Biochemist: What surface does this nanobody cover on the target, a ubiquitin-like domain-containing protein from Brassicaceae? Here are the sequences.

Target: MQIIVKNMENRNVSLIVRGSTTIENLKAMIEDSEGVPVQMQRLIFSGKQLQDGHTLSHYSIQSGSYIHLVIRLVGGF

Starting nanobody: QVQLVESGGGLVQVGGSLRLSCVVSGSNFNIGAMGWYRQAPGKRREMVADIKFFGRTNYAGSVKGRFTISRDNAKKTSYLQMNNVKPEDTGVYYCRLKFFSSYWGQGTQVTVSS

Predicted complex (target, then binder):
């Protein structure tokens, strides 16, 4: 299924995923595509922050869903 | 205002070694993925290696076991250690920083002589 990851600047990235895709794997796919470190990614769907250890189907994410990417700055560097 | 400056290119004999460096300047951040690409005359620019901010690496199959990418985040610098070089490694080597957009250096020539 295709999902859309939207950043703070209204730029969209389309990714091919499965309902069984984990949140941590989705973050790795975003790092591969956009260069944003996994550790700095915050993903939001329907007002909820997506947590590692869960699948996309856990959050009822379907084809065509928009997921918001927020970049969390970490201390140091 | 982001600038990438490559250095360390030059002439190297087959089987020899060379180390390339790339420094990022003009930015408050270097948290993106850093990579090295190369272009031989008449060919497309191809990926050689990349390294994520926290150290995860990828290599082109043609350079695995011979080249090593590393980065020093405090110095905003990426390194490509080229060992056991072959004639097919000849080309212009470009540094890349990926953080949504791609930022490219001007390139440094590597020439492998027999």
């Amino acid at each position: 299924m295709q999902i859309i990851v939207k950043n703070m600047e209204n730029r969209n990235v389309s990714l091919i995923v499965r309902g069984s895709t984990t949140i941590e794997n989705l973050k790795a796919m975003i790092e591969d595509s956009e260069g944003v470190p996994v550790q700095m990614q915050r993903l939001i769907f329907s007002g909820k922050q997506l947590q590692d250890g869960h699948t996309l189907s856990h959050y009822s994410i379907q084809s065509g869903s928009y997921i918001h990417l927020v970049i969390r700055l970490v201390g140091g560097f | 205002q982001v600038q990438l400056v490559e250095s360390g290119g030059g002439l190297v004999q087959v089987g020899g070694s060379l180390r390339l460096s790339c420094v990022v300047s003009g930015s408050n951040f270097n948290i993106g993925a850093m990579g090295w690409y190369r272009q031989a005359p008449g060919k497309r620019r191809e990926m050689v290696a990349d390294i994520k901010f926290f150290g995860r690496t990828n290599y082109a199959g043609s350079v695995k076991g011979r080249f090593t990418i590393s980065r020093d985040n405090a110095k905003k610098t990426s390194y490509l250690q080229m060992n056991n070089v072959k004639p097919e490694d000849t080309g212009v080597y470009y540094c890349r920083l990926k953080f949504f957009s791609s930022y490219w250096g001007q390139g440094t020539q590597v020439t492998v002589s027999s």

Structural biologist: It covers the acidic end of a helix (Glu31, Asp32, Glu34), the greasy stretch that follows (Val36, Pro37, Met40) and neighboring strands (Asn7, Leu69, Ile71). Numbering is sequential along each chain, with no antibody scheme. Everything said about binding comes from predicted structures, and nothing is measured.

Biochemist: What do the binder mutations Ala33→Thr in CDR1 and Phe100→Trp in CDR3 do?

Structural biologist: They are predicted to be beneficial, giving the best design so far. Trp100 keeps phenylalanine's backbone hydrogen bond to target Glu34. It leaves Ile71 but reaches Arg11 and Val13, adding hydrogen bonds with Asn7 and Arg11. A larger ring with a hydrogen-bond donor plausibly suits this partly polar patch, while Thr33 only grazes the target. Binder Lys98 also gains a salt bridge to Glu34.

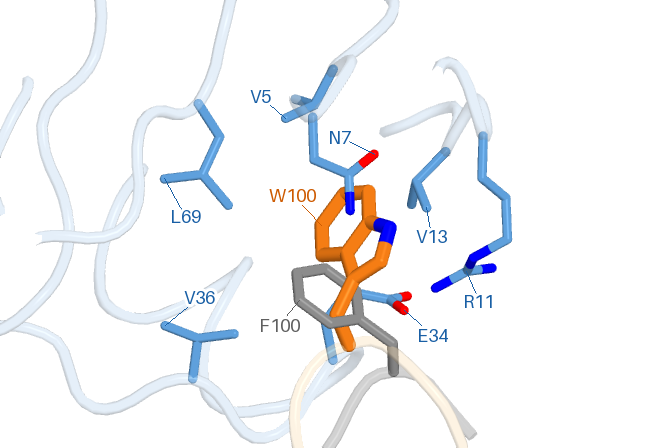
Phe100→Trp near target Asn7, Arg11, Val13 and Glu34, with the old side chain gray, the new one orange and target residues blue. Only one of the repeated predictions is pictured each time, with dashes for its possible hydrogen bonds; the text goes by what most predictions agree on, which may be fewer bonds.

Biochemist: Keeping those, what about Gly32→Ala with Lys52→Arg and Arg56→Tyr in CDR2?

Structural biologist: The variant ranks far lower. Arg52 forms salt bridges with target Glu31 and Asp32, where lysine simply lay against Glu31. But uncharged Tyr56 gives up the Asp32 salt bridge, Ala32 loses its light touch on the target loop, and Lys98 loses its Glu34 pairing. The gain apparently cannot cover the losses.

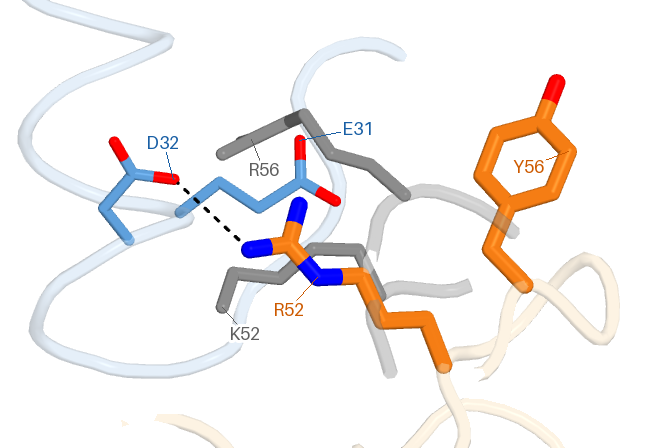
Lys52→Arg and Arg56→Tyr beside target Glu31 and Asp32.

Biochemist: And Lys52→His, Phe53→Leu and Phe99→Gly?

Structural biologist: The modelled interface deteriorates sharply, leaving no reliable placement to inspect. Phe99, in CDR3, covers target Val36, Pro37 and Ile71, which glycine cannot do. Lys52's contact with Glu31 and Phe53's with Pro37 are also at stake, so the cause is unresolved.

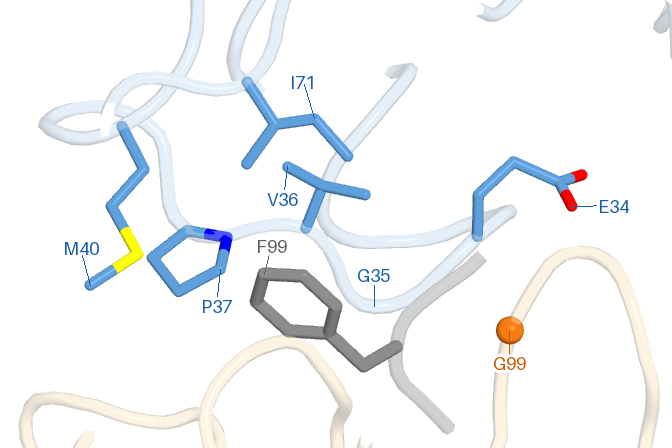
Phe99→Gly by target Val36, Pro37 and Ile71.

Biochemist: How does Asn30→Asp, Phe54→Val and Lys98→Gln fare?

Structural biologist: It ranks lower. Val54 hardly reaches target Gln39, where the phenyl ring rested. Gln98 trades the Glu34 salt bridge for a hydrogen bond to Ser33's backbone, and removes a positive charge near Arg11. Binder position 30 stays off the interface. These contacts single out no cause.

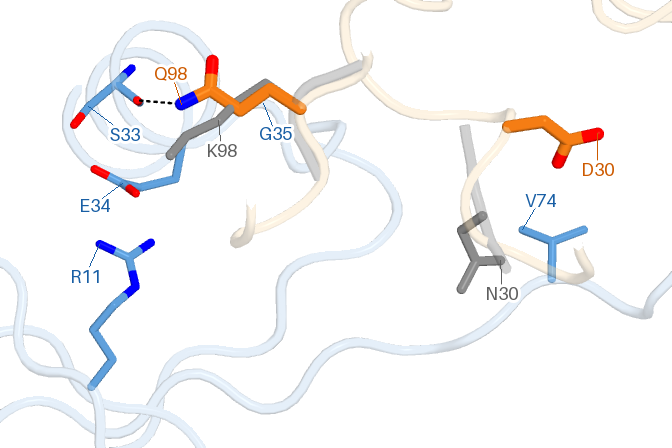
Lys98→Gln and Asn30→Asp, with target Arg11, Ser33, Glu34 and Gly35.

Biochemist: What of Asn30→Lys, Gly32→Arg and Phe99→Trp?

Structural biologist: That is predicted to be strongly deleterious, and the binder's position becomes uncertain. Gly32 and Phe99 both border target Pro37, so enlarging them together may crowd the loop.

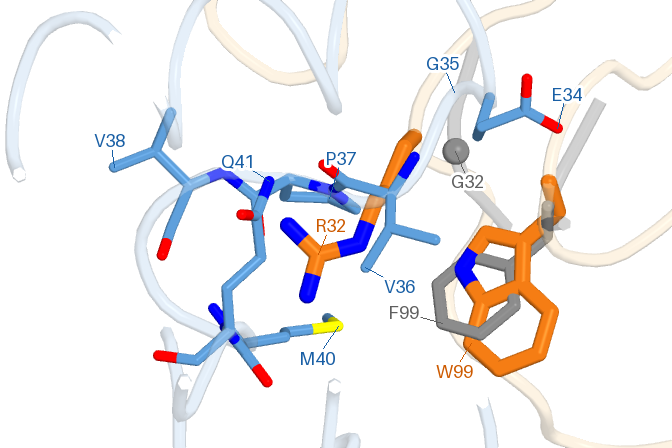
Phe99→Trp and Gly32→Arg laid onto the earlier design's pose, near target Gly35, Val36 and Pro37.

Biochemist: Within CDR2, what about Phe53→Val, Phe54→Trp and Arg56→Phe?

Structural biologist: The ranking falls a long way. Val53 only brushes target Pro37 and Glu31, Trp54 lies on Glu31 instead of Gln39, and Phe56 cannot replace arginine's salt bridge to Asp32. Hydrophobic rings seem poor partners for this acidic helix.

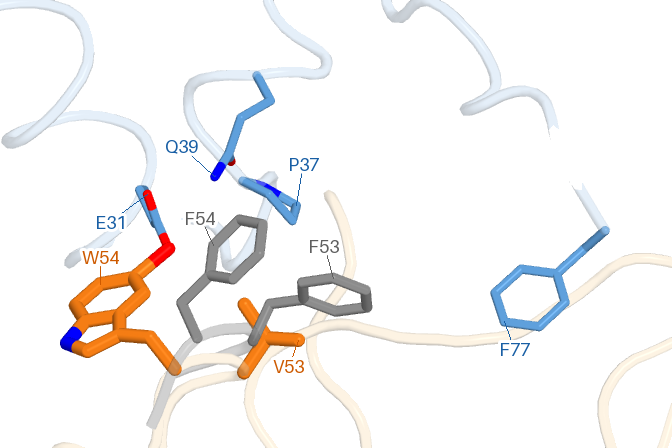
Phe54→Trp and Phe53→Val near target Glu31, Pro37 and Gln39.

Biochemist: Suppose the binder takes Thr33→Asp and Phe99→Arg?

Structural biologist: The modelled interface deteriorates badly, with no dependable pose. Aspartate would bring negative charge near target Glu31, and arginine would put a charge on hydrophobic Val36 and Ile71. Either could be costly.

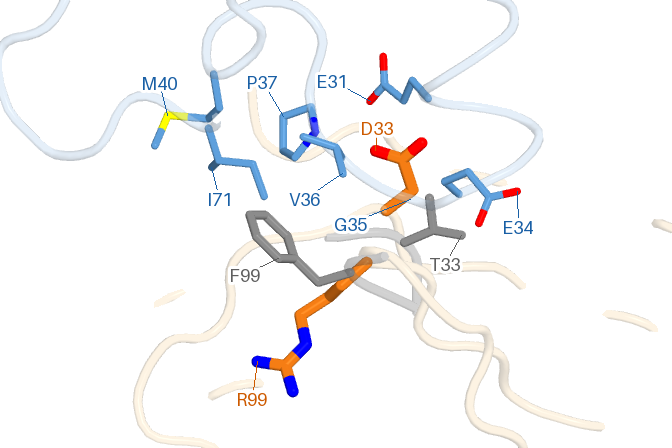
Phe99→Arg and Thr33→Asp, with target Glu31, Val36, Pro37 and Ile71.

Biochemist: And Phe54→Tyr, Lys98→Asp and Trp100→Gln?

Structural biologist: This ranks much lower and finds no convincing placement. Glutamine lacks the broad ring that spans the target's strands, and Asp98 would likely repel Glu34, lysine's partner. Tyr54's effect cannot be separated from theirs.

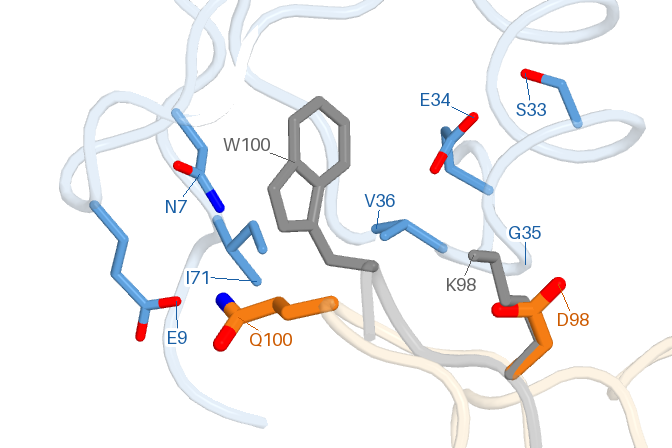
Trp100→Gln and Lys98→Asp laid onto the earlier design's pose, near target Asn7, Glu34 and Val36.

Biochemist: What happens with Phe53→Val and Phe99→Ile?

Structural biologist: The pair is predicted to be deleterious. Val53 still sits on target Pro37. Ile99 keeps Val36 and picks up Met40, but lets go of Pro37 and Ile71. A branched side chain may fit here less well than a flat ring.

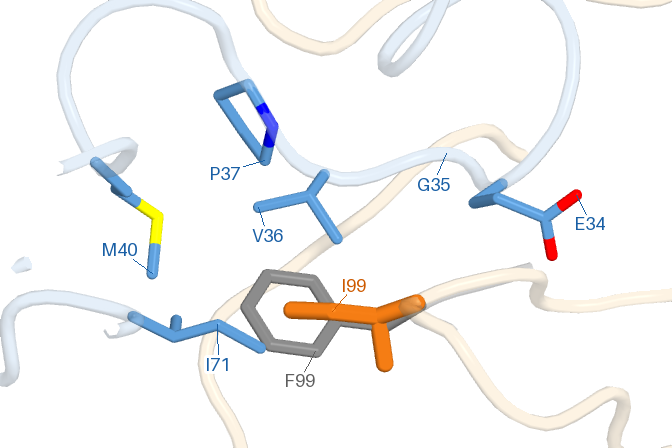
Phe99→Ile among target Val36, Pro37, Met40 and Ile71.

Biochemist: How about Gly32→Leu with Phe54→Ile?

Structural biologist: The modelled interface deteriorates markedly. Leu32 presses on target Glu31 and Pro37, while binder Phe53 loses Pro37 and Ile54 makes no lasting contact. Leucine may be wedging CDR2 away, in space that glycine leaves open.

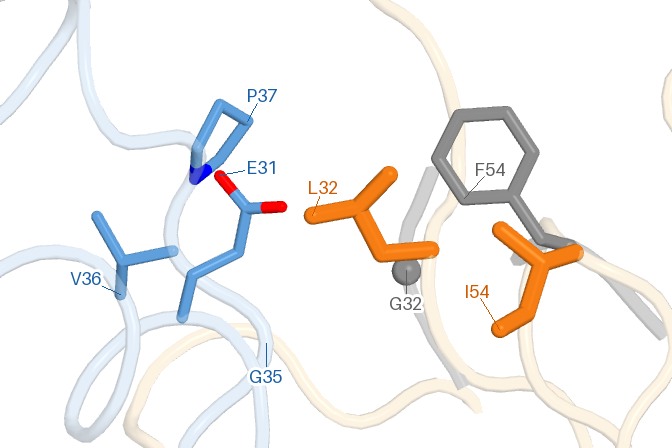
Gly32→Leu and Phe54→Ile, with the old binder laid onto the new pose, near target Glu31 and Pro37.

Biochemist: And Lys98→Gly with Trp100→Ile in CDR3?

Structural biologist: They are predicted to be highly deleterious, with no trustworthy pose. Glycine has no side chain to lay against target Glu34, and isoleucine can neither match tryptophan's reach nor donate a side-chain hydrogen bond to Asn7.

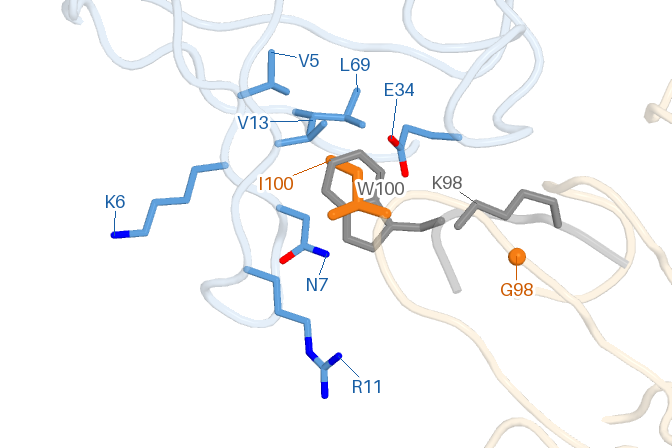
Trp100→Ile and Lys98→Gly by target Asn7, Arg11, Val13 and Glu34.

Biochemist: What about Ile31→Val, Gly32→Asp and Phe53→Leu?

Structural biologist: That variant ranks far lower and cannot be placed with confidence. All three original residues touch target Pro37, the first two only lightly. I suspect the charge and bulk added at binder position 32, but nothing isolates it.

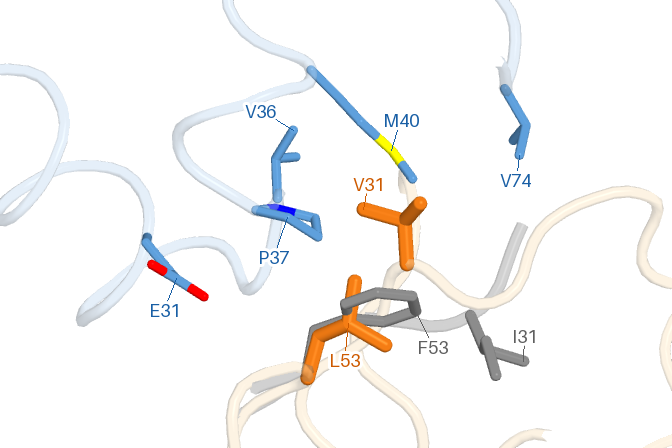
Ile31→Val and Phe53→Leu laid onto the earlier design's pose, around target Pro37 and Met40.

Biochemist: In CDR1, what do Asn30→Val and Thr33→Tyr do?

Structural biologist: The modelled interface deteriorates. Val30 stays clear of the target, as asparagine does. Tyr33 leans on target Gly35, which threonine only skims. More contact brings no benefit, and the contacts do not show why.

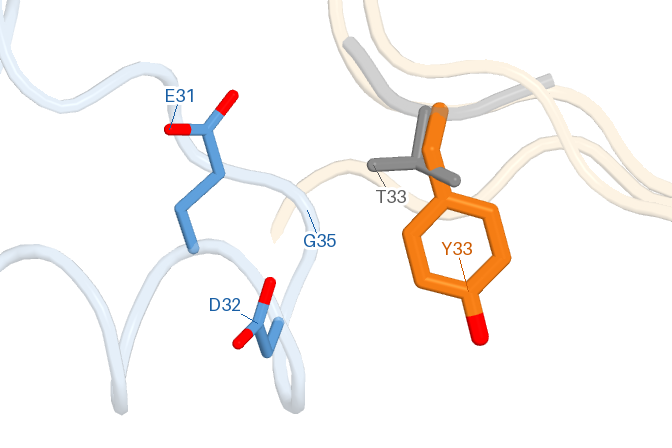
Thr33→Tyr near target Glu31, Asp32 and Gly35.

Biochemist: And Phe54→Met, Arg56→Tyr and Trp100→Glu?

Structural biologist: The ranking drops steeply, and no clear pose emerges. Glu100 would replace a large ring with a negative charge beside target Glu34. Tyr56 also removes the charge that pairs with Asp32, so both changes plausibly clash with this acidic surface.

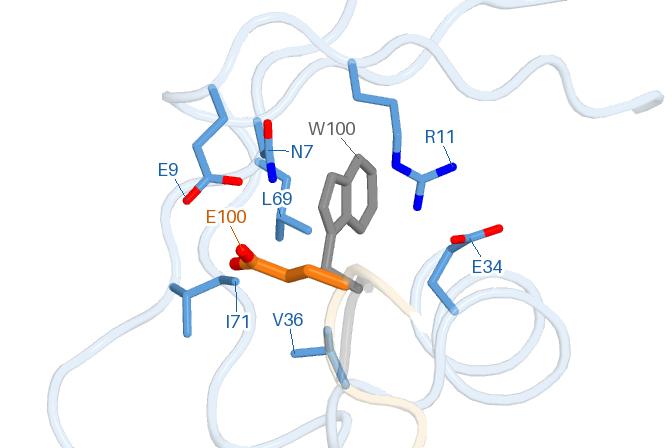
Trp100→Glu laid onto the earlier design's pose, near target Asn7, Arg11, Glu34 and Val36.

Biochemist: What about Thr33→Ser with Phe54→Val?

Structural biologist: They are predicted to be neutral, so the best design so far stands. Ser33 makes a backbone-to-backbone hydrogen bond with target Gly35, while Val54 again loses most of the Gln39 contact. Either the effects offset each other or neither matters much. Valine is thus unlikely to explain the earlier drop with Asp30 and Gln98 by itself.

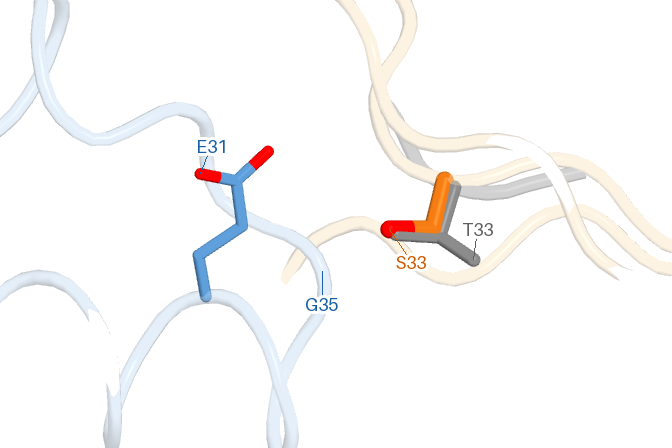
Thr33→Ser beside target Glu31 and Gly35.

Biochemist: How does Gly32→Trp with Thr33→Glu compare?

Structural biologist: It ranks far lower, without a credible pose. Two small residues facing target Gly35 become a bulky ring and an acid. Crowding at the loop and repulsion from Glu31 are both plausible.

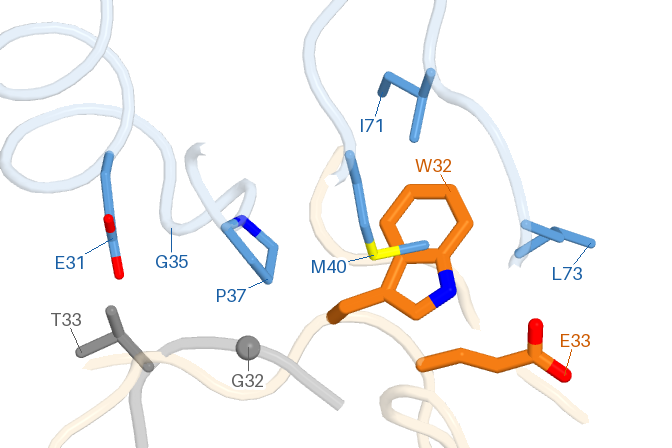
Gly32→Trp and Thr33→Glu near target Glu31, Gly35 and Pro37.

Biochemist: And Lys98→Leu with Phe99→Tyr?

Structural biologist: The modelled interface improves, making this the best design so far. Leu98 lies against target Glu34 and Gly35, so the salt bridge proves dispensable, and losing the positive charge near Arg11 may help. Yet glutamine also removes that charge, in a variant that ranks lower, so leucine's nonpolar surface or Tyr99 may matter. Tyr99 keeps Val36 but loses Pro37 and Ile71, and Trp100 loses Val13, so contacts alone do not explain the gain.

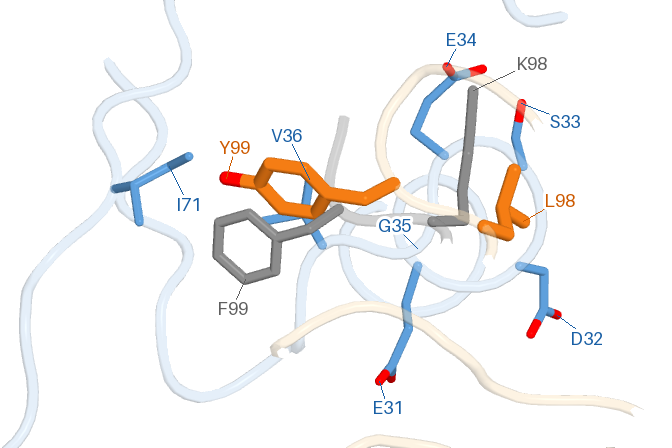
Phe99→Tyr and Lys98→Leu along target Glu34, Gly35 and Val36.

Biochemist: Carrying those forward, what about Phe29→Tyr, Phe53→Gly and Ser101→Gly?

Structural biologist: This ranks higher and becomes the best design so far. By now Phe53 covers target Pro37, Met40 and Phe77, whereas glycine just grazes Pro37. Gly101 gives up serine's hydrogen bond to Arg11, and position 29 in CDR1 stays off the target. Meanwhile, binder Ile31 gains Phe77, and Trp100 gains Asn12 and Val13 while leaving Leu69. The glycines may let the loops resettle, though no mutation can be credited alone.

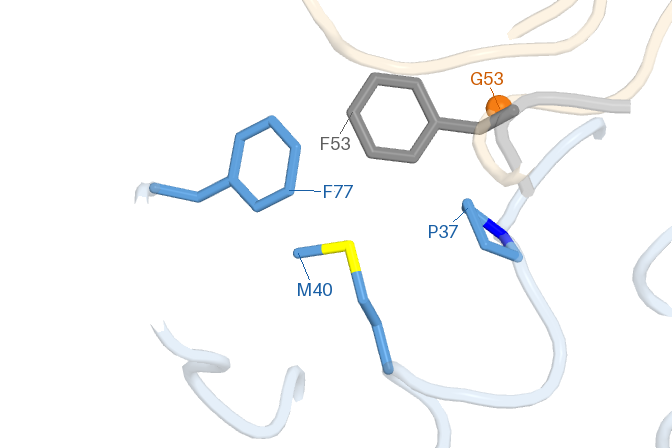
Phe53→Gly near target Pro37, Met40 and Phe77.

Biochemist: Which design is best overall?

Structural biologist: That one, which carries Tyr29, Thr33, Gly53, Leu98, Tyr99, Trp100 and Gly101. It ranks far higher than the start, and its predicted interface is moderately confident.

Final nanobody: QVQLVESGGGLVQVGGSLRLSCVVSGSNYNIGTMGWYRQAPGKRREMVADIKGFGRTNYAGSVKGRFTISRDNAKKTSYLQMNNVKPEDTGVYYCRLLYWGSYWGQGTQVTVSS

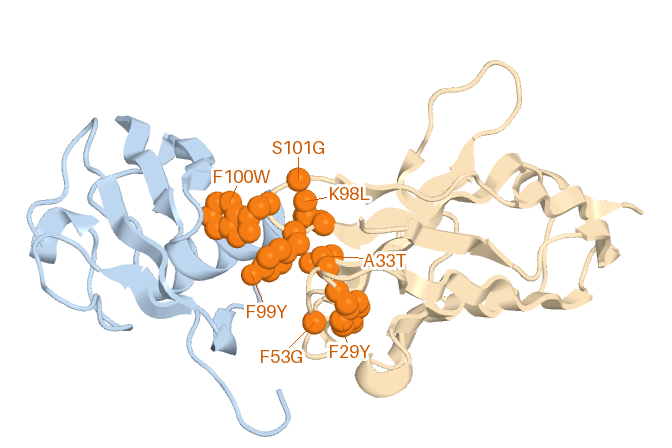
The final complex, with the target pale blue, the binder pale orange and side chains that differ from the start as orange spheres.

Biochemist: So what does this target want from a binder?

Structural biologist: The predictions favor tryptophan at binder position 100, spanning target Asn7, Arg11, Val13 and Val36, with backbone hydrogen bonds to Arg11 and Glu34. Beside it, they favor tyrosine or phenylalanine at 99 on Val36, and leucine at 98 along the helix end. Positive Lys52 and Arg56 pair with the target's Asp32 and Glu31. Hydrophobic Ile31 and Phe54 cover Pro37, Met40 and Phe77 in the final model, while binder positions 32 and 33 seem best kept small and 53 accepts glycine.

The predictions disfavor acids facing the acidic helix, bulk at 32, a charge or glycine at 99, and replacing Trp100 or Arg56. Because the mutations always come in groups, these preferences are inferences from combinations.